Biochemist: The target is a carrier domain-containing protein from Heliomicrobium.

Its sequence: MQVERDRIVALIMDVLADVVEDEALPEGFPPKTDWNEQIKIFGRDGLLDSVGLVTLIVDVEQQVEEQTGRSIVLADERAMSQKQSPFQTIGTLADYVMTLF

The starting antibody Fv, numbered sequentially along each chain: VH: EVQLQESGPSLVKPSQTLSLTCSVTGDSASRLGWSWIRKFPGNKLEYMGYILRTGFAFYHPSLKSRISITRDTSKNQHYLQLSSVTTEDTATYYCANLRLSYWGEGTLVTVSA VL: DIVLTQSPATLSVTPGDSVSLSCRASQSISKFLHWYQQKSHESPRLLIKYAKTLQSGIPSRFSGSGSGTDFTLSINSVETEDFGMYFCQQTSDMFITFGGGTKLEIK

Predicted structure:
């Protein structure tokens, strides 16, 4: 089954929204209805702390397998060895997921 | 509202395995995961590790060889096991939600010969 | 591990005083610093998340400030129920750590 990038972006947004559901967003951060691929997840000005990041990537791994049947690993040395972090934005994470198919 | 309660033995002998249960009750729209924390004599807090709703567990490296955190979602319980205990593991043990906004009452575990 | 250093270790005050408690991180932790209160024979209670965000049910006399390495918890007009231990905690690094605590006690 071919997996489209737009579906992966939407999946990541849904998981991110769920991870932060019980917390107020930082002042000046876009409301969830305005989120797009440029939303910063982790690192400078990122939304998530370390616990939030691990939660996000583990949930994304699970949701990708459940929705597509494909098993991927995001929290490993390959992800950490990229010249640019795959966890910086929703878009960069989606791009990285697409490379694992 | 989420309520958490620790249970288990209050006295454990050195070299044995410390086993605690955390029972969770109350309303929760989102349950991302659960944490274990302990407080040593002298008011020092140590974050021990967590388990996510997916079953993924993460542990503090100093405990990695001795700790296990598991869950039974059908019972709304999660468990701490700490093997090969010494008197230095004497502490009050707390369970909490992942983000530490809800804490159990805590249970004192004494490790003594 | 990131070390959180809280000062002073003990702060003696009279109800009605305003106080500030310090937490300093050994490296930048951005905004990922949280404050807890623990009274005698009670569990810790979360007061402030992300340096500045007051949690639901916490009195408005509590506030937090700072970013990077220097953080402050402020209590405006201390009340008798505020005496106890205060801990900071960071979640910037994978190895979550707590500060050593500040004891707020009656003078």

Structural biologist: All the structures and binding outcomes we discuss are computed rather than measured.

Biochemist: The first step is light M94I, in CDR-L3, where methionine rests against target S50 and V54. What happens?

Structural biologist: Predicted affinity increases, and the edit is kept. Isoleucine only grazes target S50, so the contacts don't explain the gain.

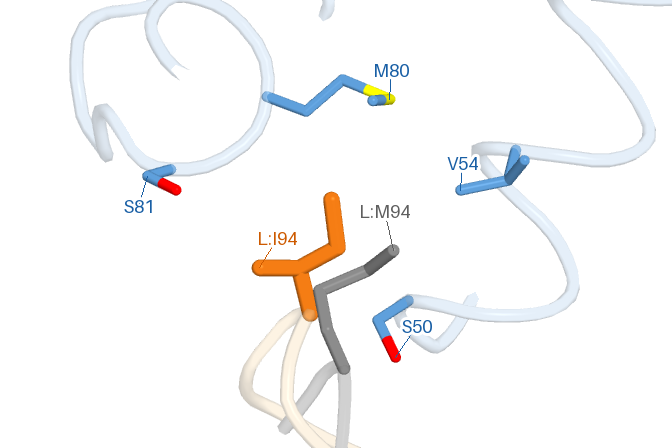
Light M94I near target S50, V54, M80 and S81, with the old side chain gray, the new one orange and target residues blue. Here and below, any dashes link polar atoms that lie close in one sampled model; the discussion ignores those that don't recur across predictions.

Biochemist: Next is heavy S101V + light D93S. Heavy S101, in CDR-H3, has no steady target contact; light D93 hydrogen-bonds through its backbone to target S50.

Structural biologist: Predicted binding is stronger, and both carry forward. Serine keeps that bond, while valine makes no lasting contact. The pose shifts: heavy L32 gains target T55 and V58, and heavy R53 bonds to Q62, while heavy L52 leaves V58 and heavy F56 leaves V54 and V58. This reseating may explain the benefit.

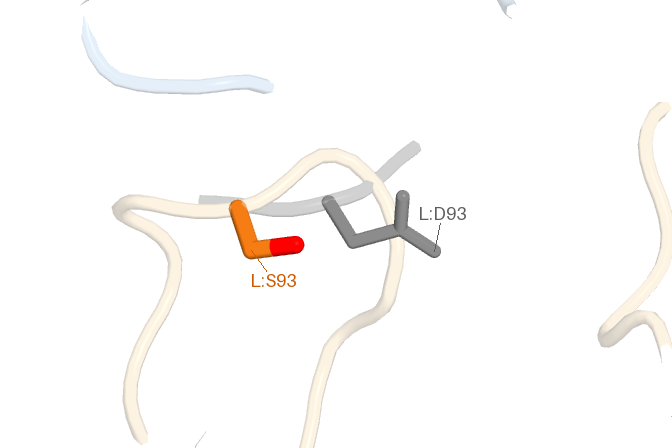
Light D93S, with no target residue close enough to draw.

Biochemist: What about heavy S30N + light S92A? The first serine, in CDR-H1, has no stable target partner; the second brushes target F42 and S50.

Structural biologist: Predicted affinity is essentially unchanged, so neither is kept. Asparagine finds no partner and alanine still brushes target F42, suggesting these serines contribute little.

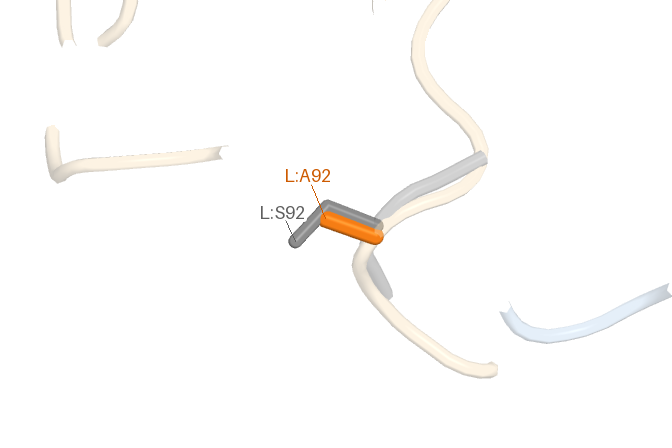
Light S92A, with no target residue near enough to show.

Biochemist: And heavy R31K, at another CDR-H1 position without steady target contact?

Structural biologist: It is predicted to be tolerated, without gain, and isn't adopted. Lysine keeps the charge and likewise stays unengaged.

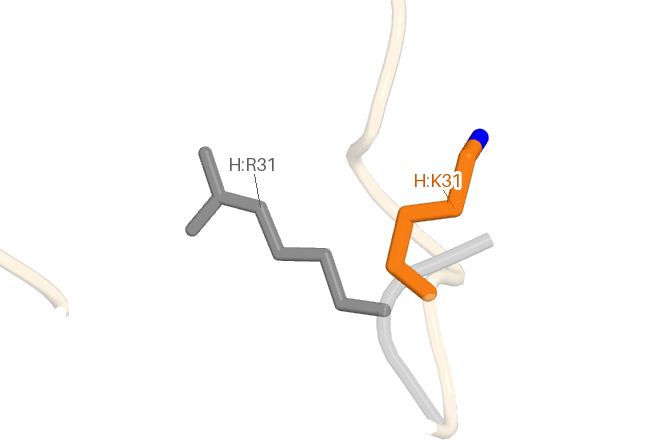
Heavy R31K, with no target residue within drawing distance.

Biochemist: Now heavy L52K + light F32L. The CDR-H2 leucine touches target V54, and the CDR-L1 phenylalanine lies against target L48 and D49.

Structural biologist: Predicted binding is far weaker, and both are discarded. No reliable pose emerges. A charge beside valine and the loss of aromatic packing could each be costly.

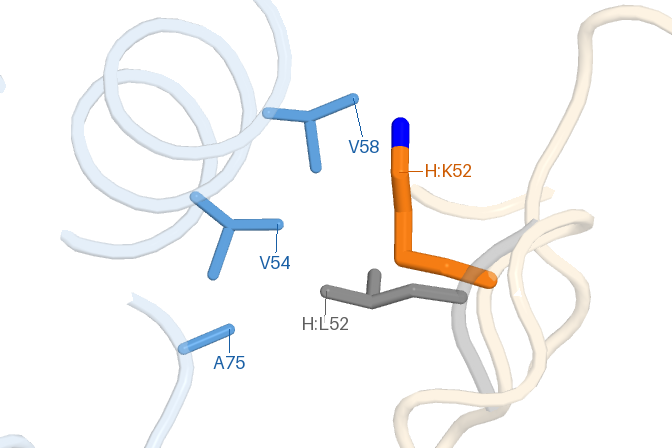
Heavy L52K laid onto the earlier design's pose, near target V54, V58 and A75.

Biochemist: Light F32Y + light T91L changes that phenylalanine again. Light T91, in CDR-L3, packs against and hydrogen-bonds to target D49, while its backbone bonds to target S50.

Structural biologist: The pair is far inferior by the score and is dropped. In a shifted pose, tyrosine adds hydrogen bonds to the target backbone at G43, G46 and L48. Leucine preserves the backbone bonds but cannot hydrogen-bond to D49's carboxylate. Losing the threonine hydroxyl may outweigh the additions.

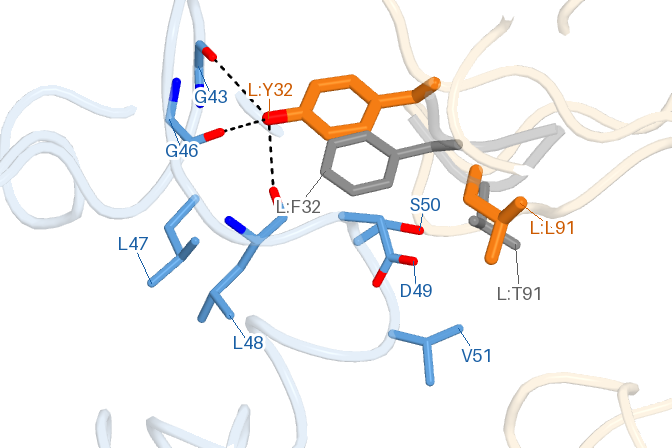
Light F32Y + light T91L beside target G43, G46, L48, D49 and S50.

Biochemist: How does heavy L52I + light Y50E fare? The leucine contacts target V54; the CDR-L2 tyrosine bonds to target E21 and lies along E21, E23 and A24.

Structural biologist: It is about level by the score, so the best design so far stands. Isoleucine retains target V54. Glutamate sits near the like charges of target E23 and D49, and light K31 loses its hold on E23 through L25. New contacts from heavy F58 to target M80 and heavy K64 to E77 may compensate.

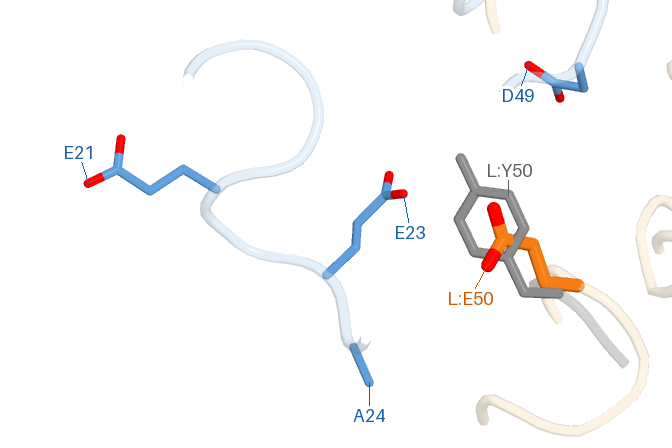
Light Y50E among target E21, E23, A24 and D49.

Biochemist: Then heavy L98N + light T91R. The CDR-H3 leucine sits against target V51, and the threonine holds target D49 and S50.

Structural biologist: Predicted affinity decreases sharply, and neither stays. There is no trustworthy pose to read, but asparagine may suit valine poorly, and arginine may be too long for threonine's space.

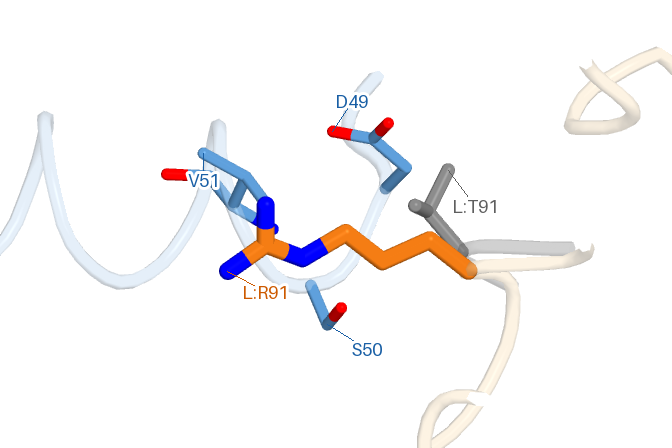
Light T91R laid onto the earlier design's pose, by target D49, S50 and V51.

Biochemist: Heavy R53N + light T91H replaces the same threonine. Heavy R53, in CDR-H2, touches target V58, salt-bridges D59 and hydrogen-bonds to Q62.

Structural biologist: This step is predicted to be very damaging and is rejected. Asparagine loses those contacts. Histidine meets target D49 and V51 and keeps the S50 bonds, but the D49 hydrogen bond disappears again. Either loss could contribute.

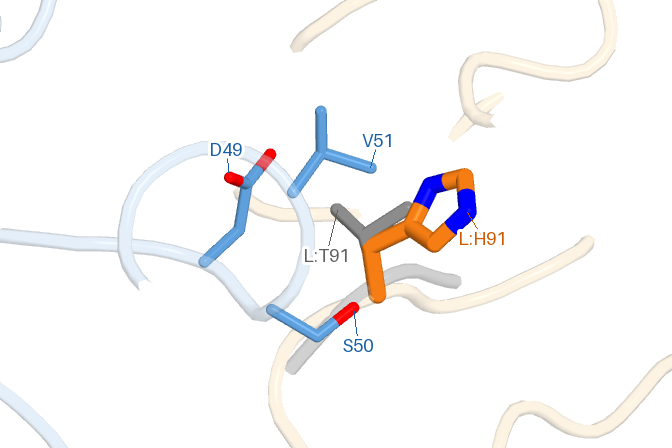
Light T91H beside target D49, S50 and V51.

Biochemist: What does heavy L98F do alone, replacing the leucine against target V51?

Structural biologist: Predicted binding is weaker, so leucine stays. Phenylalanine reaches target V51 and T55, but light K31 loses its contacts with E23 through L25. The larger ring may unsettle the fit elsewhere.

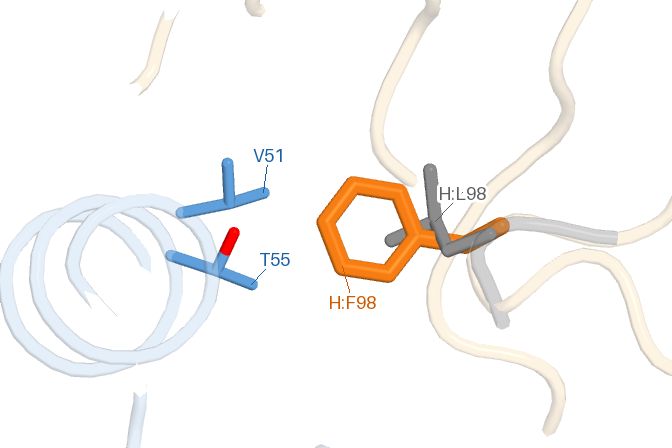
Heavy L98F near target V51 and T55, with the old binder laid onto the new pose.

Biochemist: Next, heavy F56L + light Y50W. The CDR-H2 phenylalanine covers target A75, D76 and E77; the tyrosine engages target E21, E23 and A24.

Structural biologist: Predicted affinity decreases greatly, and both are set aside. Leucine contacts target V58 instead. Tryptophan lies against target E23, P26 and D49, without the E21 hydrogen bond. Giving up that bond or the A75 patch may be responsible.

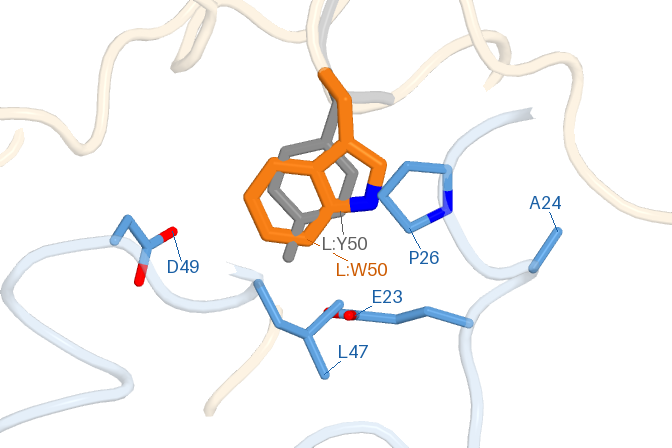
Light Y50W near target E23, P26 and D49, with the old binder laid onto the new pose.

Biochemist: And heavy R53L + heavy F58L, both in CDR-H2? Arginine engages target V58, D59 and Q62, while phenylalanine has no consistent partner.

Structural biologist: The pair is superior by the score and becomes the best design so far. Heavy L53 merely skims target V58, heavy L58 meets E77, light Y50 gains D49 and light I94 gains S81. That packing may outweigh the losses, which include the salt bridges from heavy R53 and R99, though neither edit can be credited alone.

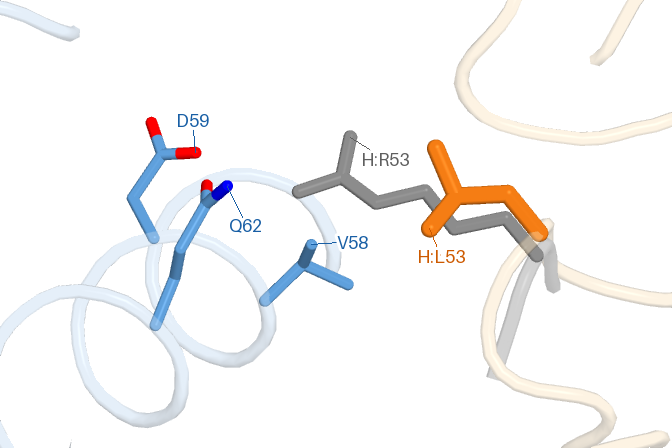
Heavy R53L beside target V58, D59 and Q62.

Biochemist: Now heavy L32I + heavy F56P. The CDR-H1 leucine spans target V54, T55 and V58; the phenylalanine now covers target A75, D76 and M80.

Structural biologist: Together they are predicted to be damaging and aren't retained. Isoleucine keeps only target T55, and proline only A75, so thinner packing is the likely cause.

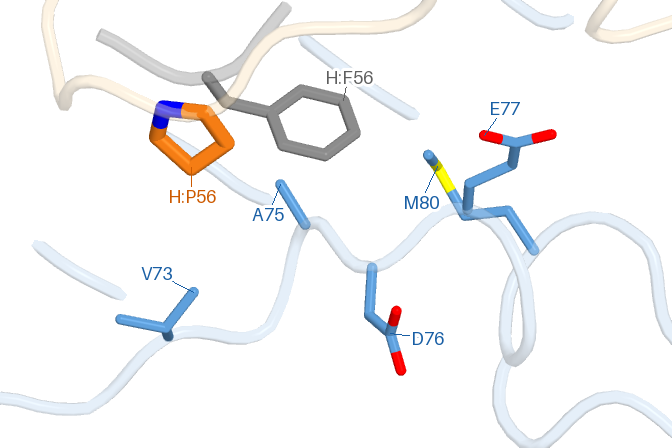
Heavy F56P near target A75, D76, E77 and M80.

Biochemist: What about light S92A + light I94M? Serine brushes target F42 and S50, and isoleucine now nestles against target F42, M80 and S81.

Structural biologist: Predicted affinity decreases, and the pair is dropped. Alanine still grazes target F42; methionine trades S81 for S50, and heavy L58 loses E77. Given the first step, methionine's fit is the likelier cause.

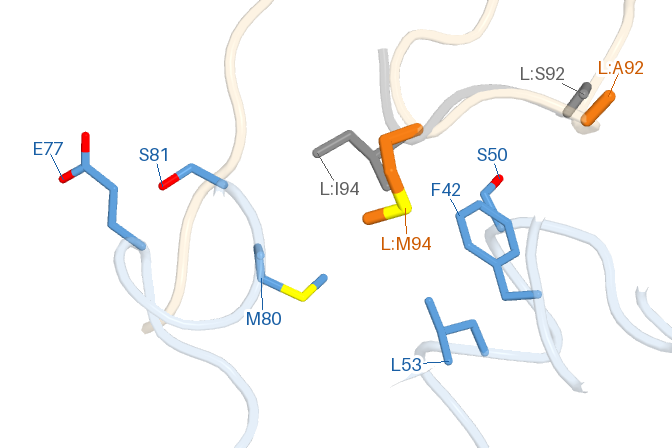
Light S92A + light I94M near target F42, S50, M80 and S81.

Biochemist: Heavy L52K now comes alone, replacing the leucine against target V54.

Structural biologist: Predicted binding is much weaker, so leucine remains. No dependable pose forms. Since isoleucine was tolerated within a pair, this spot probably needs a nonpolar side chain.

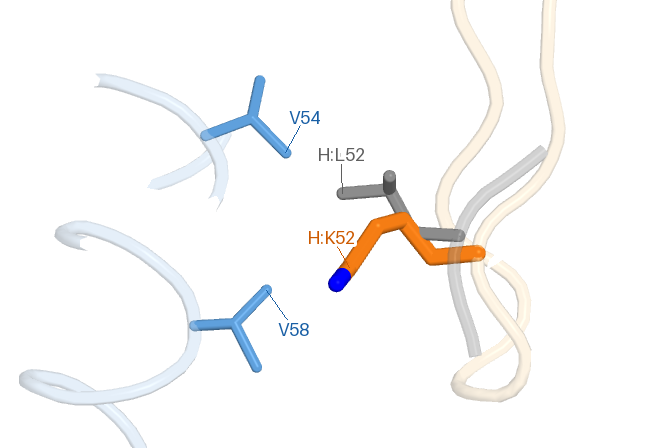
Heavy L52K laid onto the earlier design's pose, beside target V54 and V58.

Biochemist: Then light S92A + light I94P, changing the serine near target F42 and S50 and the isoleucine against F42, M80 and S81?

Structural biologist: That is far inferior by the score and isn't kept. Alanine preserves the glancing contacts, but proline reaches only target F42. Lost packing on M80 and S81, or a constrained loop backbone, could explain it.

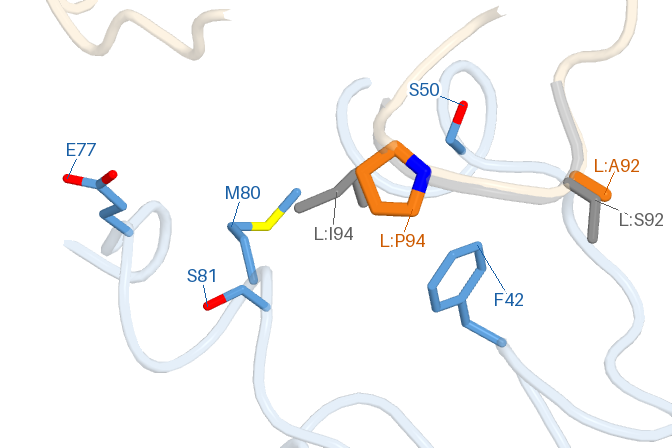
Light S92A + light I94P near target F42, S50, M80 and S81.

Biochemist: And heavy L58N + light I94V? The leucine touches target E77, and the isoleucine target F42, M80 and S81.

Structural biologist: Predicted affinity decreases steeply, and neither is adopted. Asparagine loses target E77, and valine retains only F42. Valine may be too short, though both edits remove contacts.

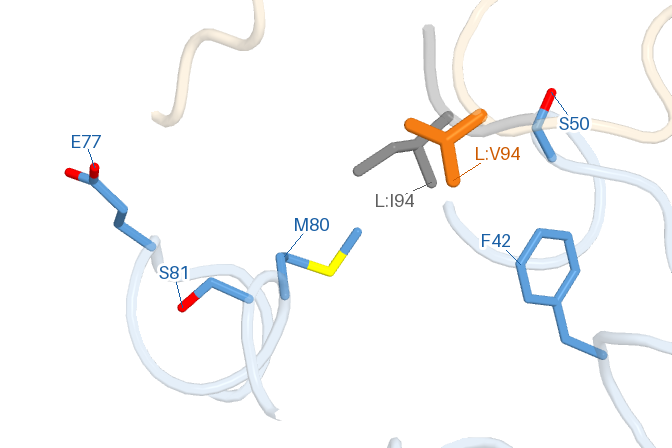
Light I94V near target F42, M80 and S81.

Biochemist: Which design is best overall?

Structural biologist: The one carrying heavy R53L + heavy F58L + heavy S101V + light D93S + light M94I. Its predicted binding is far stronger than the starting design's, and its interface is modelled with confidence.

Its sequence: VH: EVQLQESGPSLVKPSQTLSLTCSVTGDSASRLGWSWIRKFPGNKLEYMGYILLTGFALYHPSLKSRISITRDTSKNQHYLQLSSVTTEDTATYYCANLRLVYWGEGTLVTVSA VL: DIVLTQSPATLSVTPGDSVSLSCRASQSISKFLHWYQQKSHESPRLLIKYAKTLQSGIPSRFSGSGSGTDFTLSINSVETEDFGMYFCQQTSSIFITFGGGTKLEIK

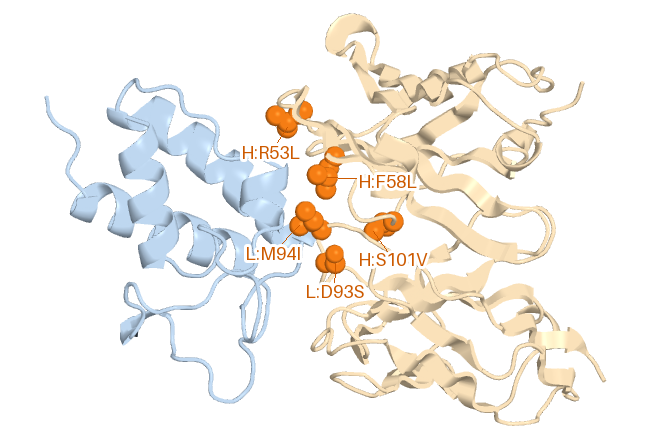
The final complex, with the target pale blue, the binder pale orange and side chains that differ from the start as orange spheres.

Biochemist: What does this target want from a binder?

Structural biologist: The predictions favor nonpolar packing around a small polar anchor. Light T91 supplies the anchor at target D49 and S50, supported by light F32, light Y50 and the backbone of light S93. Leucines at heavy 32, 52 and 98 suit the target helix bearing V51, V54, T55 and V58. Isoleucine at light 94 spans target F42, M80 and S81, the ring of heavy F56 covers A75, D76 and M80, and heavy L58 and K64 meet E77. The salt bridge from heavy 53 appears dispensable.

The predictions disfavor lysine at heavy 52, phenylalanine at heavy 98 and methionine at light 94. Paired edits also caution, less certainly, against larger residues at light 91, proline or valine at light 94, and removing the aromatic ring at heavy 56.